Student: The target is a bacterial DUF4287 domain-containing protein: MATKPHGPASYFPSIEAKYGRTIDEWLSAMRDSGITAHKALVEWLKSEHAMGHGHATALAQYHLNPAKWAS
The starting binder is a nanobody: EVQLVESGGGVVQPGGSLRLSCAASGFTISNYILYWYRQAAGIERELIASIYKDGGTNYVDSVKGRFTISRDNSENTMYLQMNSLRAEDTGLYYCAALRLQRVGRSYVPPFYWGQGTLVTVSS

The predicted pose of the binder on its target:
Amino acid sequence: MATKPHGPASYFPSIEAKYGRTIDEWLSAMRDSGITAHKALVEWLKSEHAMGHGHATALAQYHLNPAKWAS
Amino acid sequence: EVQLVESGGGVVQPGGSLRLSCAASGFTISNYILYWYRQAAGIERELIASIYKDGGTNYVDSVKGRFTISRDNSENTMYLQMNSLRAEDTGLYYCAALRLQRVGRSYVPPFYWGQGTLVTVSS
Repeated sequence: MATKPHGPASYFPSIEAKYGRTIDEWLSAMRDSGITAHKALVEWLKSEHAMGHGHATALAQYHLNPAKWAS
Repeated sequence: EVQLVESGGGVVQPGGSLRLSCAASGFTISNYILYWYRQAAGIERELIASIYKDGGTNYVDSVKGRFTISRDNSENTMYLQMNSLRAEDTGLYYCAALRLQRVGRSYVPPFYWGQGTLVTVSS
């Protein structure tokens, strides 16, 4: 496929709009949580910030390995 | 043109120390999240350390307490201080920079790589 598949960054505009923080602020919040396991980080975002599952998954995936999703 | 250039790699004995530098040109690092990755032979690149715009840092467990990432925005340079080096730290070390950018209704998150500097830990 000549174009890169949609990755977690495709959710970022809706994340900013819905929760009122920039993606940079979310990356910092996840860093400060100290949580490094994907599942635990997703559940933390959902429970602590009332975040939808898809949004939480996208942020966690990106935070834990940004190079995997880079273009 | 955007460049990241690593330096400071070399050959060192186990228990030794090295300090890597990552000099940026074509952009100012102050608005970027900066990373160190490493790649041992036959293995995918591994994120090992991150430093955020506010100076906050994050490390993988295998380097915590031994490696320190830092940034000097006035010199447009990032560093990795590596202490208590072990044979398994051998590999190519890459710096990387990320700035989230919005293009229309989408993000285009450019992720810039350096060329790598070789670290060999052997007796």
How does it sit on the target?

Tutor: All structures and binding effects here are computed, not measured. Numbering is sequential along each chain, without an antibody scheme.

The binder covers a mostly helical surface. In CDR2, Tyr52 lies against target Leu27 and Arg31 and hydrogen-bonds to His63, while Lys53 and Asp54 form salt bridges with target Asp24 and Arg31, respectively. In CDR3, Leu98, Leu100 and Tyr107 share a hydrophobic patch of target Phe12, Ile23 and Tyr62, and Arg102 pairs with target Glu16. Binder Tyr35, Tyr37, Phe111 and Trp113 gather around target Pro66 and Ala67.

Student: What does Tyr52Met/Gly56Glu do in CDR2?

Tutor: It is predicted to impair binding. Tyr52 offered a ring and a hydroxyl, and Gly56 grazed target Arg31. The variant has no reliable pose, so its contacts are unknown. Losing either the ring's packing or glycine's flexibility could be responsible.

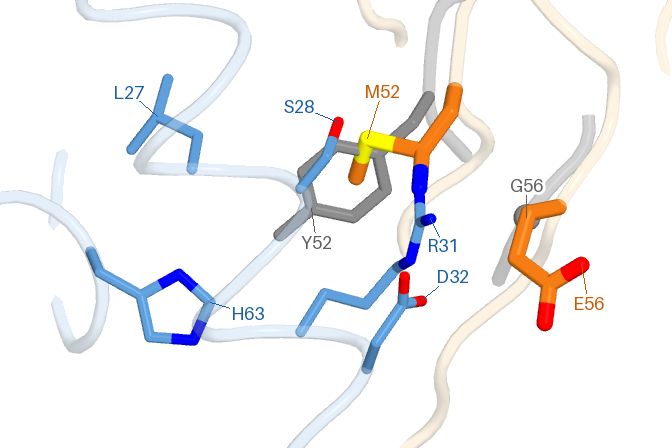
Tyr52Met/Gly56Glu near target Leu27, Arg31 and His63, with old side chains gray, new ones orange and target residues blue. Only one of the repeated predictions is pictured each time, with dashes for its possible hydrogen bonds; the text counts only contacts that most of the models share.

Student: And Tyr52Asn/Asp54Gly/Ser106Gly?

Tutor: Predicted affinity decreases. The binder's placement is uncertain, but the edits remove both the ring and the carboxylate that met target Arg31. That plausibly matters more than Ser106's light touch on target Pro13.

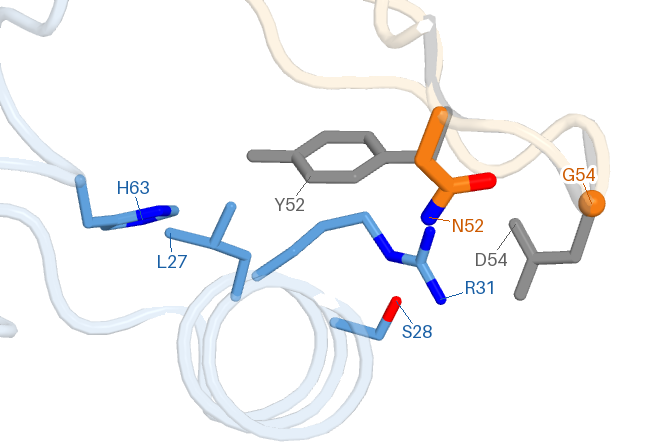
Tyr52Asn/Asp54Gly laid onto the earlier pose, near target Leu27, Arg31 and His63.

Student: What about Leu100Ile/Gln101Arg/Arg105Gly in CDR3?

Tutor: Predicted binding is about the same. Ile100 keeps leucine's contacts with target Ile23 and Tyr62 but loses Phe12. Position 101 has no steady contact either way, and 105 still only brushes target Pro13. The patch seems to accept a similarly sized hydrophobic side chain.

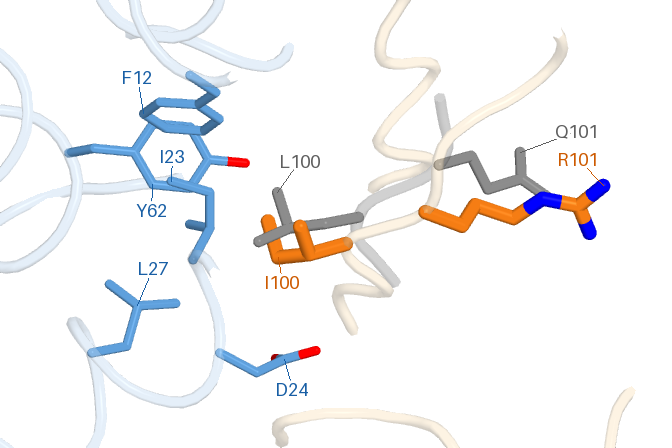
Leu100Ile/Gln101Arg with target Phe12, Ile23 and Tyr62.

Student: How does Tyr52Phe/Arg105Asn/Ser106Arg fare?

Tutor: It leaves predicted affinity essentially unchanged, so the start remains the running best. Phe52 still rests on target Leu27 and Arg31 without the bond to His63, suggesting that the ring matters more than the hydroxyl here. Asn105 settles against target Pro13, which Arg106 only skims.

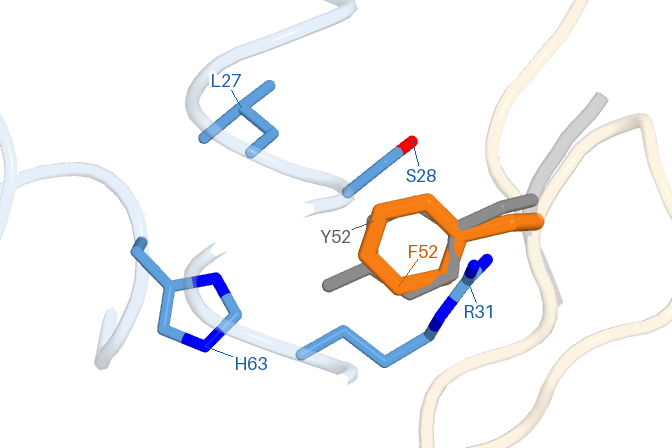
Tyr52Phe beside target Leu27, Arg31 and His63.

Student: What happens with Arg105Gly/Pro109Gln/Pro110Asp?

Tutor: This trial brings a large predicted gain and becomes the running best. Pro109 scarcely reached target Ala9 and Tyr62, whereas Gln109 hydrogen-bonds to Tyr62 and packs against it and Ala70. Elsewhere, binder Asn58 now meets target Arg31. Gly105 stays marginal, and position 110 still has no steady contact. Glutamine's reach and polar amide are the likeliest explanation, though replacing two prolines may also reshape the loop, and this trial isolates no edit.

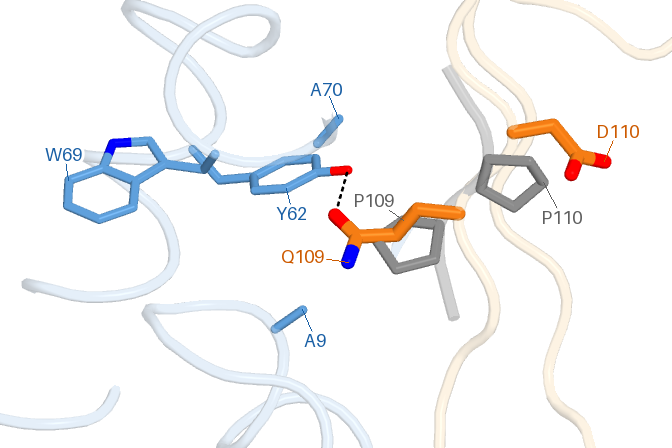
Pro109Gln/Pro110Asp with target Ala9, Tyr62 and Ala70.

Student: From that design, what does Tyr52Asp/Gln109Pro do?

Tutor: Predicted affinity decreases sharply, and no dependable pose emerges. The ring over target Leu27 and Arg31 is gone, and proline cannot supply glutamine's side-chain bond to target Tyr62. Either edit could contribute.

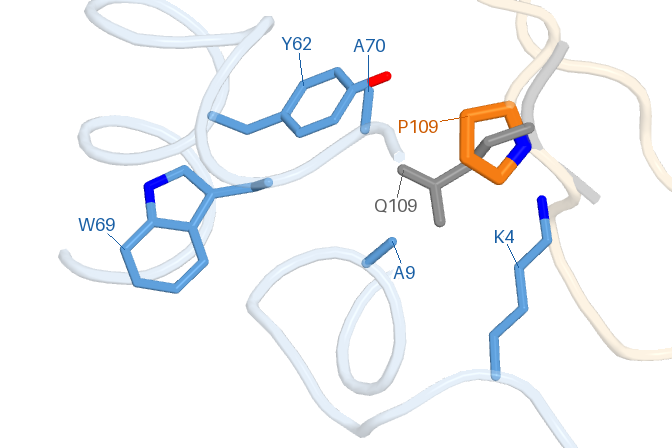
Gln109Pro near target Ala9, Tyr62 and Ala70.

Student: And Tyr52Asp/Asp54Trp/Gln109Pro?

Tutor: Again there is a large predicted loss. Besides the previous changes, a bulky ring replaces the Asp54 carboxylate that paired with target Arg31. With the placement unresolved, contacts cannot apportion the loss.

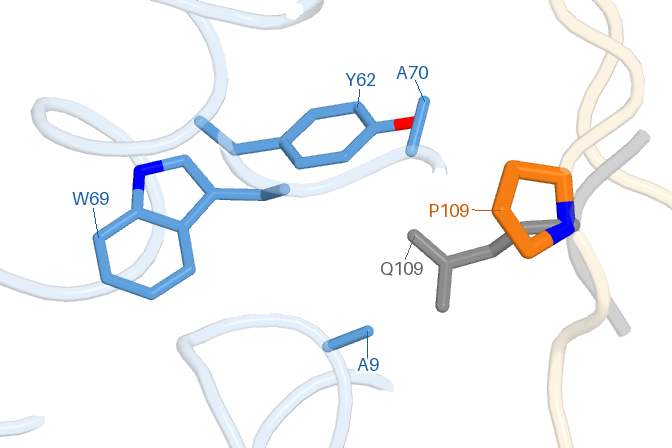
Gln109Pro with target Tyr62, Trp69 and Ala70.

Student: What about Tyr52Asp/Asp54Trp?

Tutor: It is predicted to improve binding, and both edits join the running best. Asp52 gives up the contact with target Leu27 but takes over the salt bridge to Arg31 and hydrogen-bonds to Ser28. Trp54 spreads across target Asp24, Glu25 and Ser28, and binder Ser50 gains a hydrogen bond to Arg31. Moving the charge to 52 apparently frees 54 to cover more of the helix.

This variant differs from the previous one only in keeping Gln109, so glutamine is strongly favored over proline in this setting.

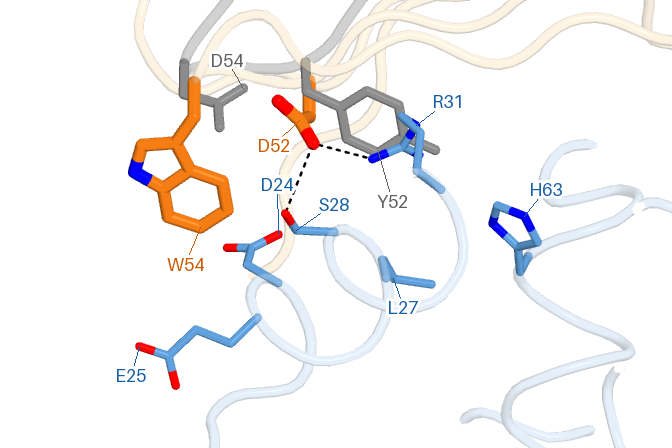
Tyr52Asp/Asp54Trp beside target Asp24, Glu25, Ser28 and Arg31.

Student: How does Lys53Glu/Leu100Val compare with that?

Tutor: It is predicted to impair binding severely. There is no trustworthy pose, but Glu53 would put a negative charge where lysine paired with target Asp24. The shorter valine may also reach less of target Phe12, Ile23 and Tyr62.

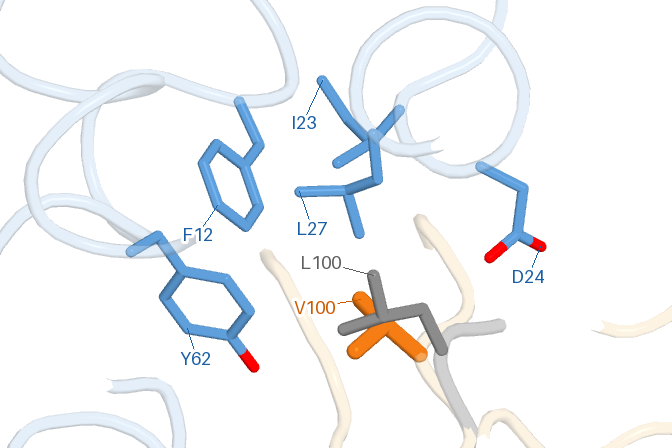
Leu100Val laid onto the earlier pose, near target Phe12, Ile23 and Tyr62.

Student: What comes of Lys53His/Arg102Ile/Gln109Ile?

Tutor: The result is a large predicted loss. The old residues made salt bridges to target Asp24 and Glu16 and a hydrogen bond to Tyr62. The new contacts are unknown, but mostly neutral histidine and nonpolar isoleucines are unlikely to replace those interactions.

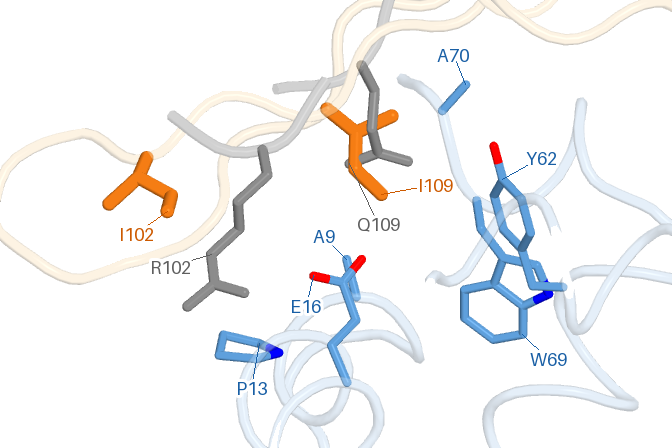
Arg102Ile/Gln109Ile with target Pro13, Glu16, Tyr62 and Ala70.

Student: And Asp52Tyr/Leu100Asp?

Tutor: Predicted affinity decreases steeply, leaving no clear binding position. Tyr52 was acceptable alongside Asp54, but with Trp54 present, neither position now offers target Arg31 an acid. Asp100 would also bring a charge into the hydrophobic patch. Both effects could be costly.

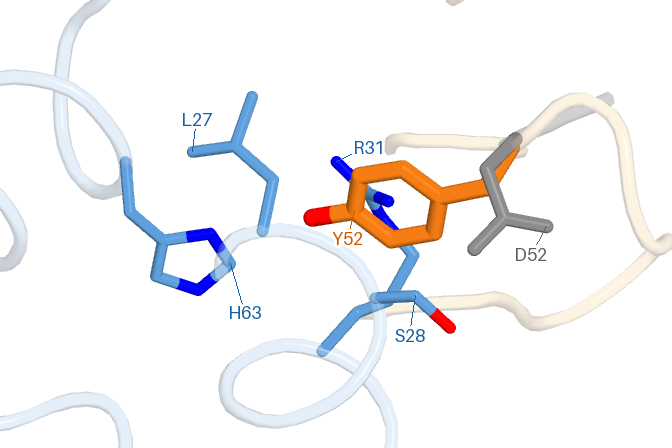
Asp52Tyr laid onto the earlier pose, near target Leu27, Ser28 and Arg31.

Student: What does Ile33Leu/Trp54Met/Phe111Val do?

Tutor: It gives a large predicted loss. Ile33 in CDR1 only grazed the target, while Trp54 covered the helix around target Glu25, and Phe111 lay on target Ala67, Ala70 and Ser71. Smaller side chains may not substitute for those broad rings, though the variant cannot be placed well enough to tell.

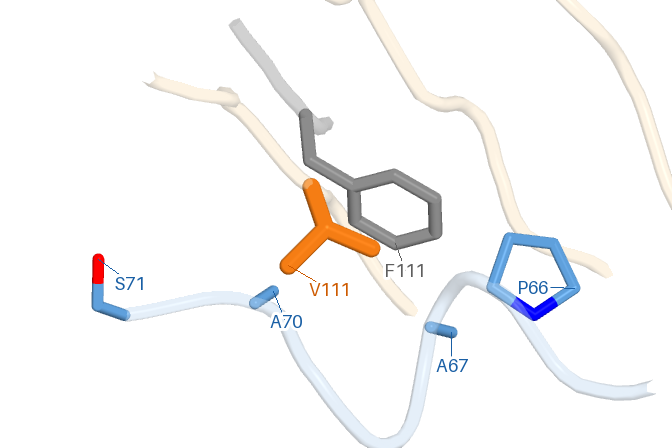
Phe111Val beside target Pro66, Ala67, Ala70 and Ser71.

Student: How about Tyr59Val/Gly105Tyr/Tyr107Met?

Tutor: Predicted binding holds roughly level, and the edits are not carried forward. Val59 loses a faint contact with target Thr36, and Tyr105 merely brushes target Pro13. Tyr107 met target Phe12, Pro13, Glu16 and Ile23, hydrogen-bonding to Glu16 and the Ile23 backbone, whereas Met107 keeps only Phe12. The contacts do not explain why this costs so little.

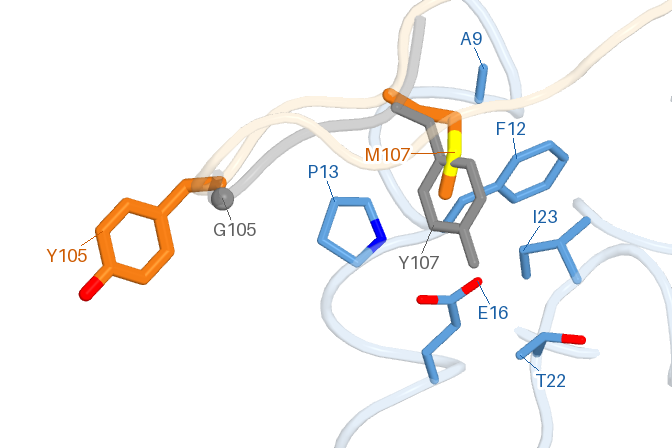
Gly105Tyr/Tyr107Met near target Phe12, Pro13, Glu16 and Ile23.

Student: What happens with Ser50Lys/Asn58Thr in CDR2?

Tutor: It is predicted to impair binding greatly. Position 50 trades its hydrogen bond with target Arg31 for one with His63, and Thr58 hardly reaches Arg31. Binder Asp52 loses its bond to target Ser28 and its packing on Arg31, while Trp54 leaves target Glu25. New CDR3 contacts with target Ala2, Thr3 and Pro5 do not compensate. A long, positive side chain may disturb the arrangement around the arginine.

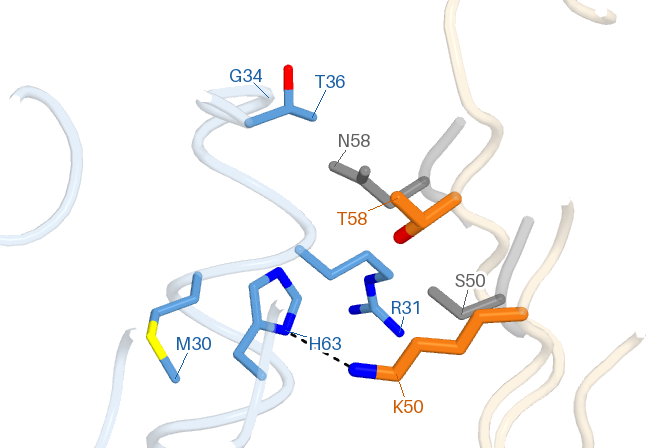
Ser50Lys/Asn58Thr with target Arg31, Thr36 and His63.

Student: And Ser50Arg/Asn58Leu?

Tutor: This too is a large predicted loss, here without a credible pose. Two small polar neighbors of target Arg31 become a bulky cation and a hydrophobic residue. Crowding or repulsion would fit both trials at position 50, but 58 changes each time as well.

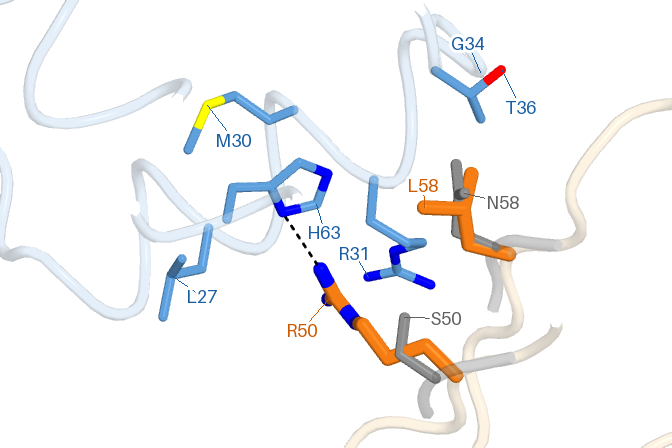
Ser50Arg/Asn58Leu near target Leu27, Arg31 and His63.

Student: What does Asp52Phe/Trp54Asp do?

Tutor: Predicted affinity decreases. Phe52 lies on target Leu27 and Arg31, and Asp54 pairs with Arg31, much as in the starting design. Trp54's packing and binder Ser50's hydrogen bond disappear, suggesting that the salt bridge alone is worth less than the fuller arrangement.

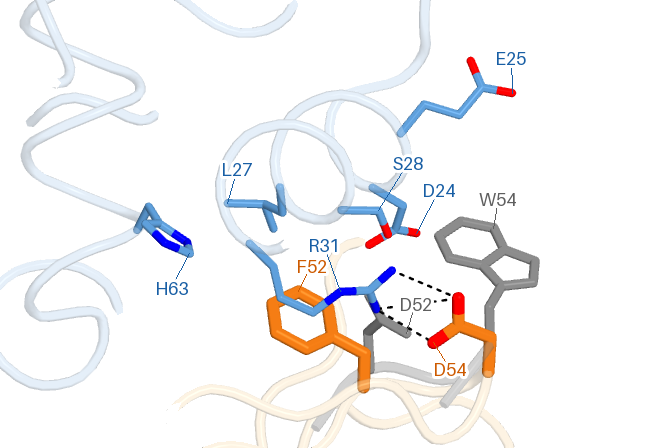
Asp52Phe/Trp54Asp beside target Asp24, Leu27, Ser28 and Arg31.

Student: Which design is best overall?

Tutor: The one carrying Tyr52Asp/Asp54Trp/Arg105Gly/Pro109Gln/Pro110Asp, with a confidently modelled interface and a large predicted gain over the start: EVQLVESGGGVVQPGGSLRLSCAASGFTISNYILYWYRQAAGIERELIASIDKWGGTNYVDSVKGRFTISRDNSENTMYLQMNSLRAEDTGLYYCAALRLQRVGGSYVQDFYWGQGTLVTVSS

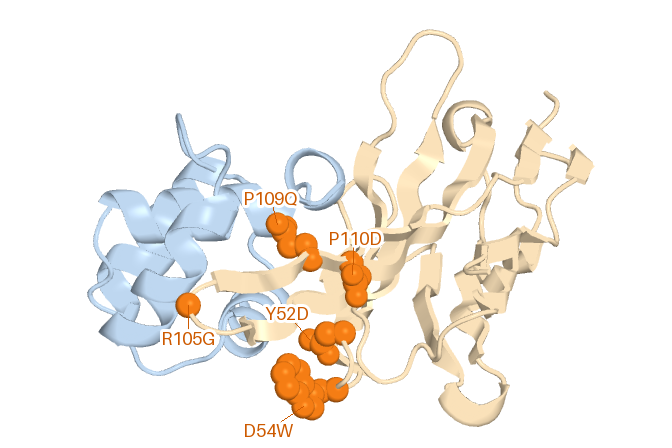
The whole final complex, with the target pale blue, the binder pale orange and side chains that differ from the start as orange spheres.

Student: So what does this target want from a binder?

Tutor: The predictions favor an acid and small polar residues around target Arg31, best supplied here by Asp52, Ser50 and Asn58, with Trp54's broad ring on the same helix. They favor Gln109 reaching target Tyr62, the preference most directly isolated.

The favored design also keeps positive Lys53 and Arg102 opposite target Asp24 and Glu16, a leucine-sized hydrophobic residue at 100, and aromatics such as Phe111 around target Ala67, although the evidence for these comes from contacts and combined edits. Binder position 105 appears permissive, and 107 can accept methionine.

The predictions argue against combinations that restore Pro109, leave target Arg31 without an acidic partner, put a long cation at 50, remove the positive charges at 53 and 102, shorten or charge 100, or give up the rings at 54 and 111.